One leucine stands out on the target, an SRPBCC family protein from Rhodobacterales: it projects from a helix, and side chains from several helices of an 83-residue minibinder gather around it.

Target sequence: MEFTTQQDIDAPSEFVFECLSDFQSFEKAALRRGADVQRVDNLAELGLGARWDVAFSFRGKSRDVSVELVEFAPSDKAAYRASGQGIEAVMGIELVPMSRSRTRMVTTVGMEAKTLSARLLLQSMKLAKGQIGKRFDGMMGDYAKQLGKRHAKRSA

Starting binder sequence: MIIKFFLSLLDSKEEIKRLFGSSYFFEFLDDKGFETDDKEEVIKFLEKAIEFQKKLIKEKGKKNKNFKKFLKMLEDMYKELKQ

All structures and outcomes here come from computational prediction, not from an assay.

That leucine is target L120, and its helix meets binder helices 2, 3 and 4. Binder helix 1 lies against hydrophobic residues of the target's strands and helices, with target R33, R59 and R135 nearby. Each variant is made from the parent sequence, the best design so far, and its substitutions are carried forward only if it is predicted to do better.

Scoring of F45Y/L81V against the target places it below the parent sequence. In helix 3, the new tyrosine still rests on target L120, and in helix 4 the valine still meets target L116. An added hydroxyl or a shorter side chain may suit these leucines less well, but the preserved contacts offer no clear explanation.

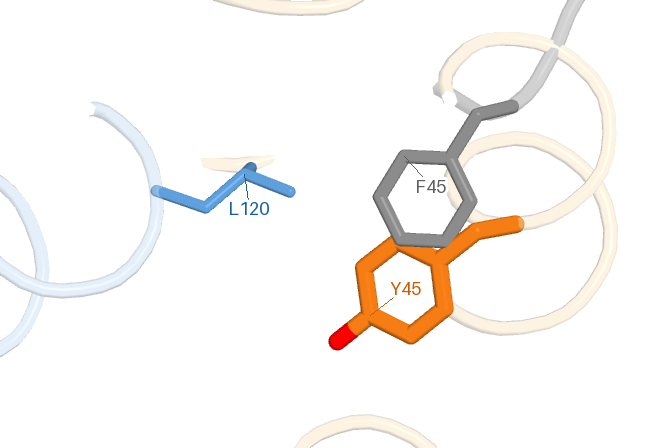
Binder F45Y beside target L120, with the old side chain gray, the new one orange and the target blue. In every panel, a dashed line is a polar contact in that particular model; the discussion ignores those that don't recur across predictions.

By the model's reckoning, the L9F/F70E/E80R variant is a far weaker binder than the parent sequence. It cannot be placed reliably on the target. In the parent, binder L9 touches target M111 and I132, binder F70 covers target L127, and binder E80 pairs with target R119. Crowding, charge on a greasy surface and repulsion between arginines are all plausible costs.

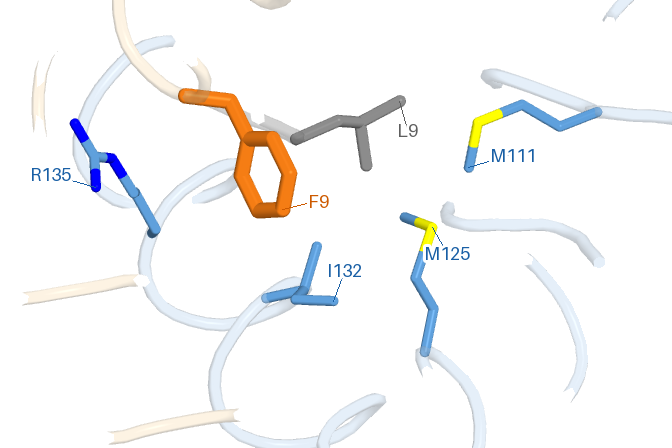
Binder L9F with target M111, M125, I132 and R135.

With F6L/K13I/E27D, the binder is expected to bind more tightly. In helix 1, K13 sits near the like charge of target R63, whereas isoleucine settles against target F58 and L121. In helix 2, D27 makes a salt bridge to target R59, where glutamate has no steady partner. Binder L6 only grazes target V65 and A82, which phenylalanine contacts more fully. Relieved repulsion and new pairing may both help, and all three substitutions enter the parent sequence.

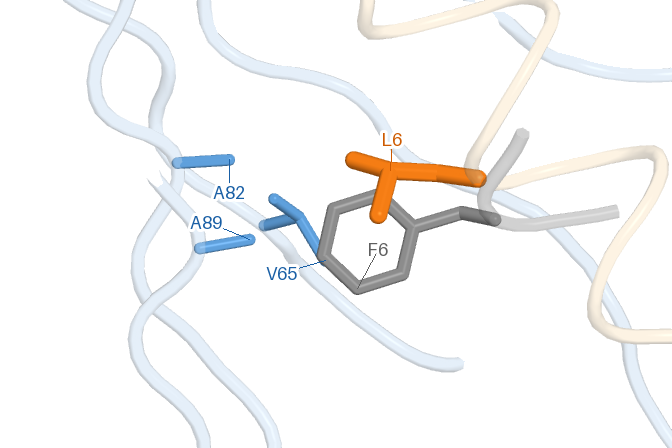
Binder F6L with target V65, A82 and A89.

With M1F/E35H/L81M installed, the design is predicted to be a far inferior binder. At the binder's N-terminus, phenylalanine keeps methionine's partners, target F26, M91, M140 and Y143, and adds L20 and I93. Binder H35, in the loop after helix 2, loses glutamate's hydrogen bond to the target Q85 backbone, while binder M81 presses closer to target L116. The extra packing may not repay a crowded pocket or a loosened loop.

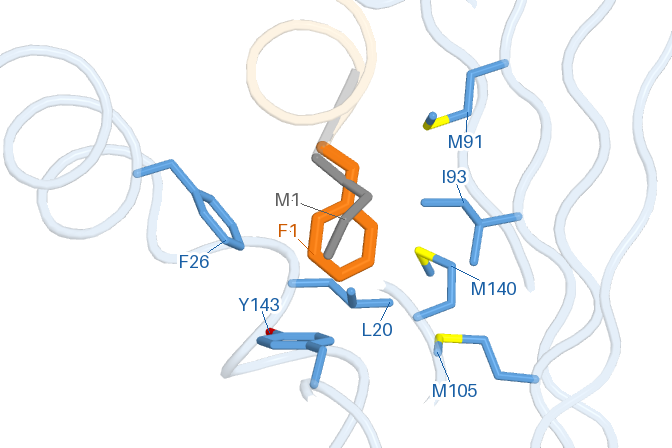
Binder M1F among target L20, F26, M91, I93, M140 and Y143.

Scoring of L7F/F20T/D37N places it level with the parent sequence, which is retained. In helix 1, F7 trades target A30 for F56, and the small T20 largely withdraws from target L127. Binder loop residue N37 keeps aspartate's hydrogen bond to the target L116 backbone, suggesting that this bond needs no charge.

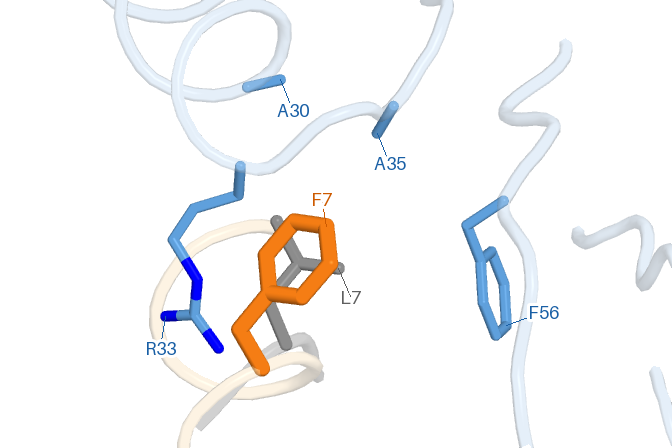
Binder L7F with target A30, R33, A35 and F56.

By the model's reckoning, M1Y/E15S/L19I is a much weaker binder than the parent sequence. No dependable structure of the complex emerges. Tyrosine may be too large or polar for the pocket around binder M1, and serine cannot reproduce the salt bridge from binder E15 to target R135. Binder L19 only brushes the target to begin with.

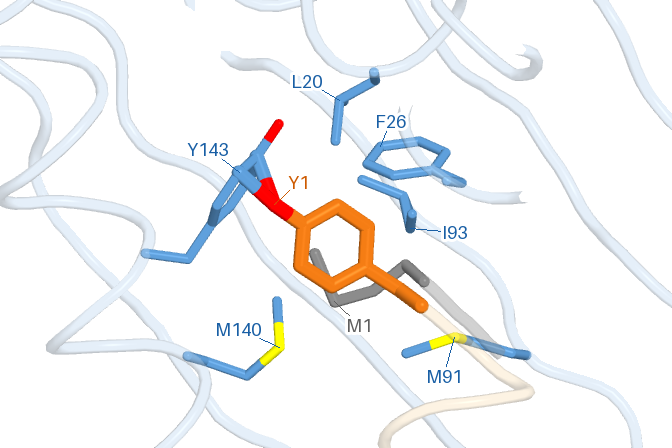
Binder M1Y with target F26, M91, M140 and Y143.

With L7S/I13A/E35Q, the binder is expected to bind less tightly. Binder S7 hydrogen-bonds to target R33 but gives up leucine's packing on target A30 and A35. Binder A13 no longer reaches target F58 or L121, and binder Q35 touches target Q85 without the former hydrogen bond. Lost hydrophobic surface along helix 1 is a likely contributor.

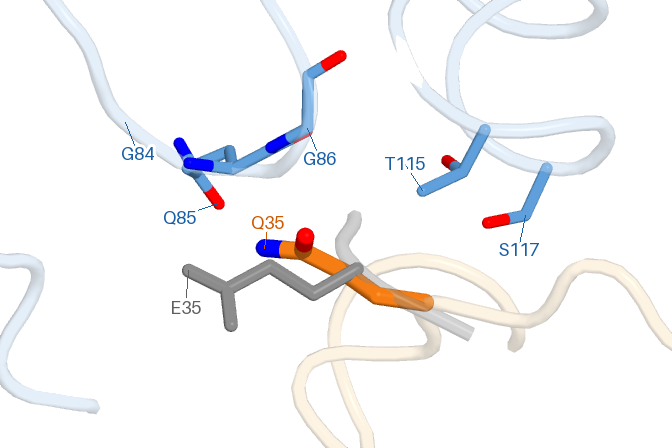
Binder E35Q near target Q85, T115 and S117.

With L10K/D11E installed, the design is predicted to be an equivalent binder, so neither substitution is kept. In helix 1, K10 retains leucine's contact with target F58 but not F56, and the longer acid at position 11 switches its salt bridge from target R33 to R135. Lysine's hydrocarbon stem can apparently do part of leucine's job.

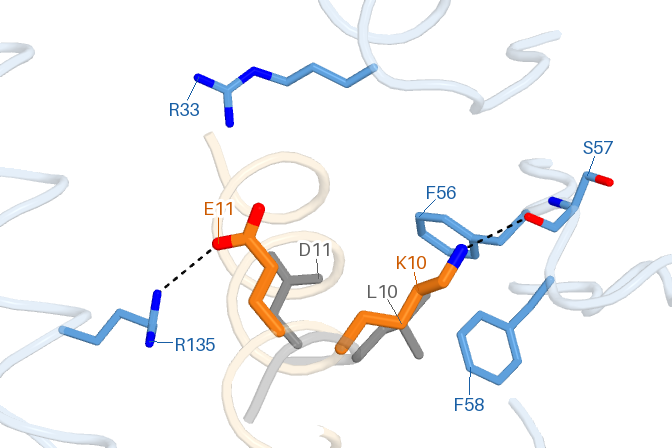
Binder L10K/D11E with target R33, F56, F58 and R135.

Scoring of K4E/L10K/E15K against the target places it above the parent sequence. All three lie in helix 1. Binder E4 forms a salt bridge with target R33, a like-charged neighbor of K4 in the starting design. Binder K10 now lies across target F56 and F58 and hydrogen-bonds to the S57 backbone, while binder K15 exchanges a salt bridge with target R135 for a hydrogen bond to Q131. The charge reversal at position 4 is an appealing explanation, though it is not isolated. All three are carried forward.

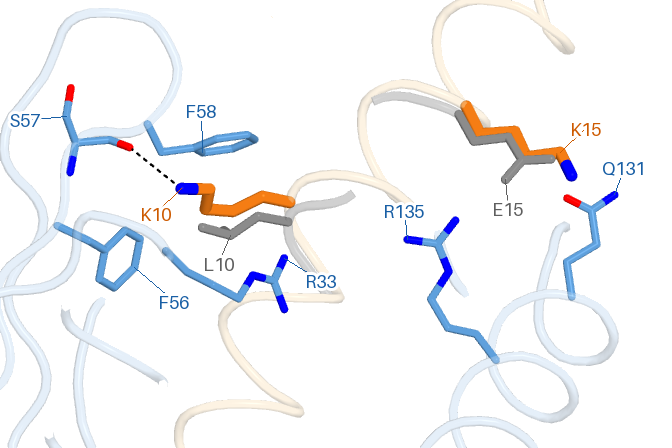
Binder L10K/E15K with target F56, S57, F58, Q131 and R135.

By the model's reckoning, L7F/T36Q/K69E is a weaker binder than the parent sequence. Binder F7 again loses target A30. In the binder's loop, Q36 preserves the backbone hydrogen bonds to target S117 but not threonine's packing, and in helix 4, E69 brings an acid against target L127. Since L7F also appears in a neutral variant, its companions may bear the cost.

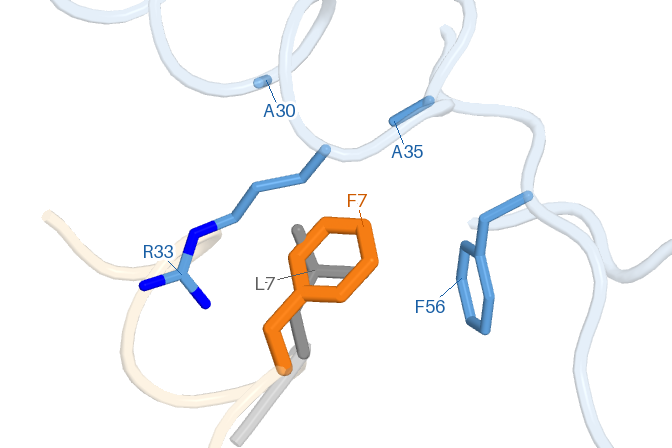
Binder L7F beside target A30, R33, A35 and F56.

With T36N/F70I, the binder is expected to bind much more tightly. Binder N36 keeps the backbone hydrogen bonds to target S117 and adds one from its side chain, while binder I70 takes over phenylalanine's contact with target L127. Asparagine may place its amide where the longer glutamine cannot, although the isoleucine could matter too. Both join the parent sequence, even though binder D27 loses its salt bridge to target R59.

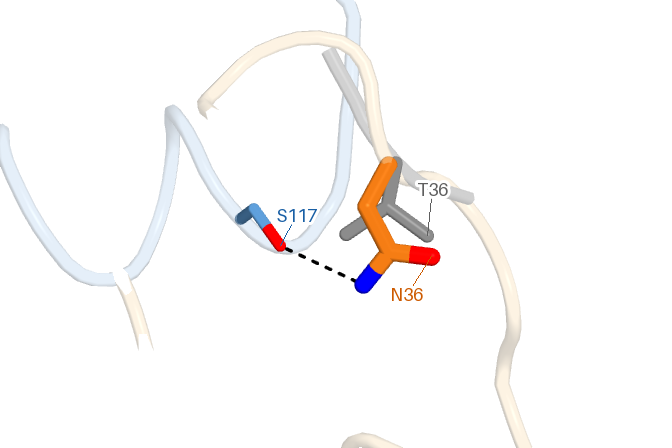
Binder T36N beside target S117.

With F5M/L29F/D37Y installed, the design is predicted to be a much poorer binder. Binder F5 nests among target F3, V109, M111, I132 and F136; methionine lets go of F3, M111 and I132 and meets M91 and M139 instead. Binder Y37 loses the hydrogen bond to the target L116 backbone, while F29 in helix 2 keeps leucine's partners. Suspicion therefore falls mainly on positions 5 and 37.

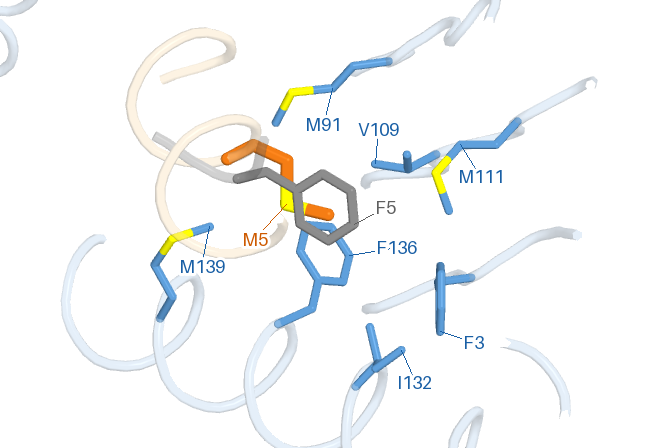
Binder F5M among target F3, V109, M111, I132 and F136.

Scoring of L7F/I16L/E35G places it far below the parent sequence. Binder F7 drops target A30 and a backbone hydrogen bond to target R33. Further along helix 1, L16 keeps target S124 and M125 but loses A128. Binder G35 has no side chain to bond with target Q85, and glycine's flexibility may also unsettle the loop.

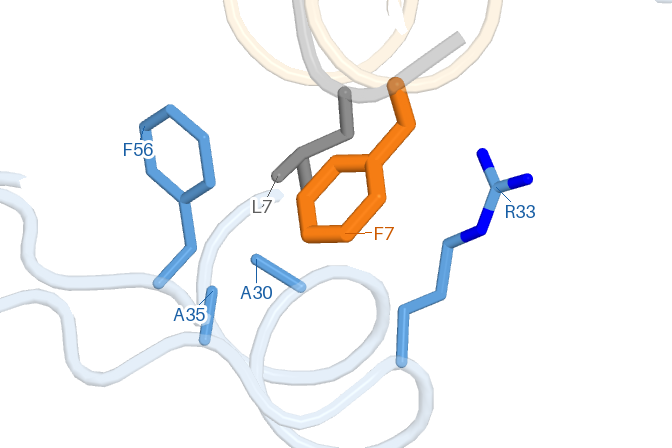
Binder L7F near target A30, R33, A35 and F56.

By the model's reckoning, L6K/D30E/E80D is a far weaker binder than the parent sequence. Binder K6, like leucine, makes only glancing contact, but brings charge into a largely hydrophobic region. In helix 2, E30 keeps the salt bridge to target R59 but loses a backbone hydrogen bond to target K61. Binder D80 no longer pairs with target R119, probably because it is too short. Conserving charge does not guarantee conserving an interaction.

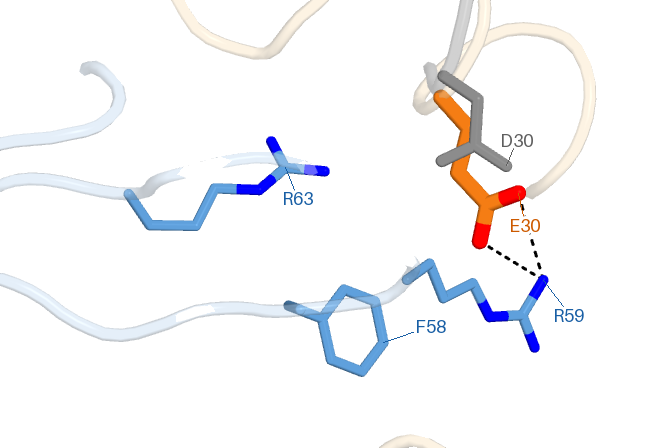
Binder D30E with target F58, R59 and R63.

With M1Y/S8D/D37M, the binder is expected to bind much less tightly. As in the earlier variant containing M1Y, its position on the target is uncertain, which points toward the tyrosine without proving it responsible. Methionine also cannot supply the hydrogen bond from binder D37 to target L116. The effect of an acid at the lightly engaged binder position 8 is unclear.

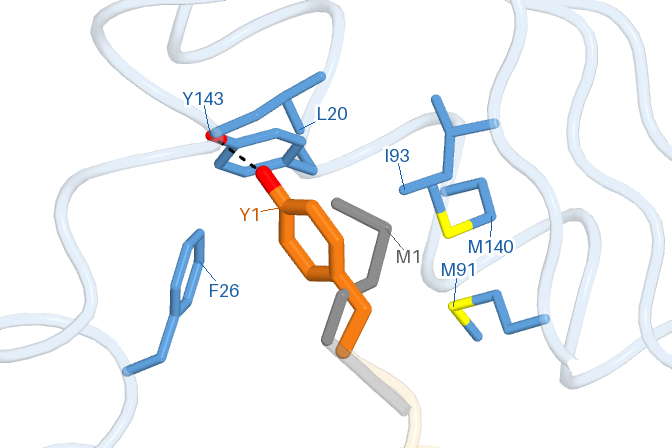
Binder M1Y among target L20, F26, M91, I93, M140 and Y143.

With K10Y/I13L/I70M installed, the design is predicted to be an inferior binder. Binder Y10 still lies on target F56 and F58 but lacks lysine's hydrogen bond to the S57 backbone. Binder L13 keeps isoleucine's partners and adds target M125, and binder M70 stays on target L127. With packing at these positions preserved, the missing hydrogen bond is one possible cause.

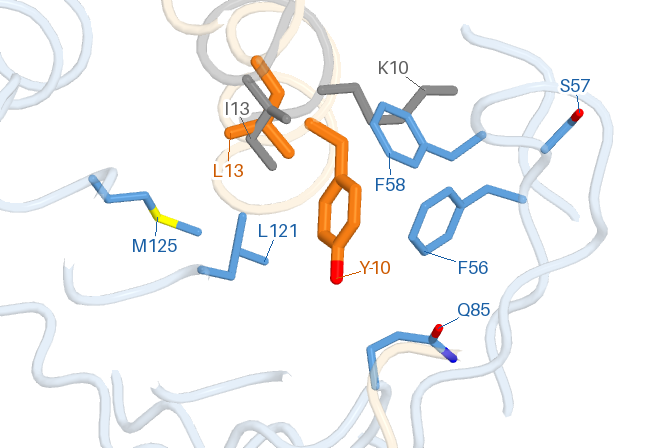
Binder K10Y/I13L with target F56, S57, F58, L121 and M125.

Scoring of K10Y/K69Y/M77E against the target places it below the parent sequence. Binder Y10 again forfeits the bond to target S57. In helix 4, Y69 makes fuller contact with target L127, and E77 gains a salt bridge to target R119. That glutamate also inherits methionine's place against target L120, where shielding a charge from water may cost more than the bridge returns.

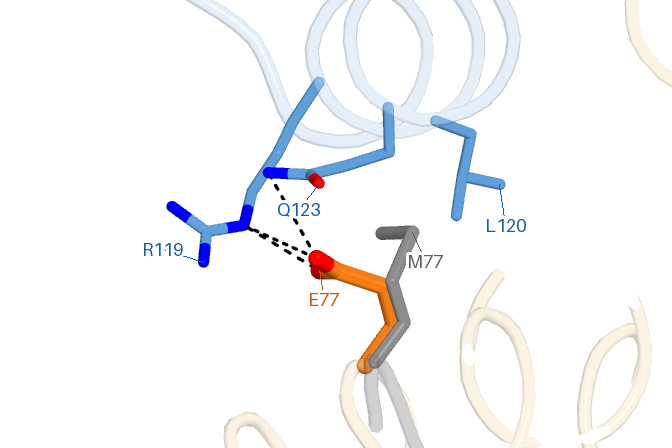
Binder M77E with target R119, L120 and Q123.

By the model's reckoning, L9S/S12G/F25Y is a much weaker binder than the parent sequence. Binder S9 gives up leucine's packing on target M111 and M125, and binder G12 loses target I132. In helix 2, Y25 keeps phenylalanine's contacts and adds a hydrogen bond to the target L120 backbone. That gain seems unable to offset a stripped, and perhaps less stable, helix 1.

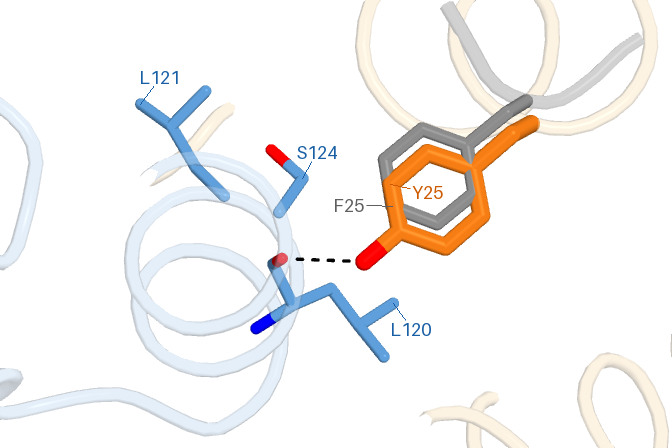
Binder F25Y with target L120, L121 and S124.

With E4A/F26Q/K69R, the binder is expected to bind far less tightly. Binder A4 loses glutamate's contact with target A29 and removes a negative charge near target R33. In helix 2, Q26 keeps target R59 but not the ring's contact with target L121, while binder R69 leans on target L127. Either loss could contribute.

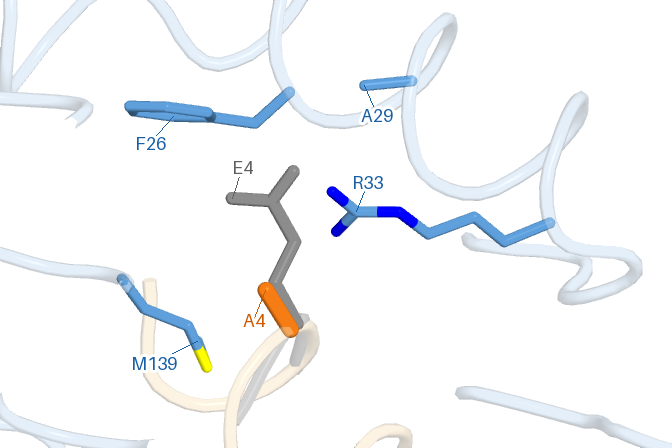
Binder E4A with target F26, A29, R33 and M139.

The best design overall is the T36N/F70I variant, which carries K4E/F6L/L10K/K13I/E15K/E27D/T36N/F70I relative to the start. It is predicted to bind far better than the starting design, and its interface is modelled with confidence.

Final binder sequence: MIIEFLLSLKDSIEKIKRLFGSSYFFDFLDDKGFENDDKEEVIKFLEKAIEFQKKLIKEKGKKNKNFKKILKMLEDMYKELKQ

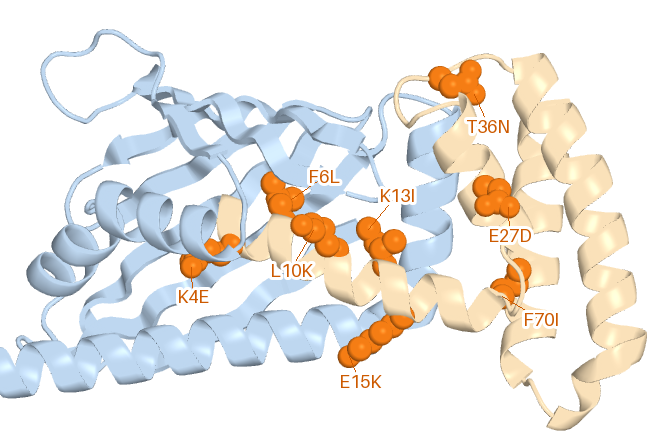
The final complex, with the target pale blue, the binder pale orange and side chains that differ from the start as orange spheres.

Because substitutions come in groups, the preferences at single positions are inferences. The predictions favor a binder whose helix 1 presents well-sized hydrophobic side chains: methionine at 1, phenylalanine at 5, leucine at 7 and 9, and isoleucine at 13 and 16. They also favor nonpolar cover for target L120, L121 and L127, supplied by binder F25, F26, L29, F45, I70 and M77.

Around this core, the favored polar residues have both suitable chemistry and suitable reach. Binder E4 sits near target R33, and binder D30 and E80 pair with target R59 and R119. Binder K10 crosses target F56 and F58 to reach the S57 backbone. In the binder's loop, E35, N36 and D37 hydrogen-bond to target Q85, S117 and L116 respectively, with asparagine apparently tolerated at 37.

On the binder, the predictions disfavor aromatic rings at positions 1 and 10, small residues along the packing face of helix 1, new charges against the target's leucines, a shorter acid at 80, and loop substitutions that surrender hydrogen bonds to the target's backbone.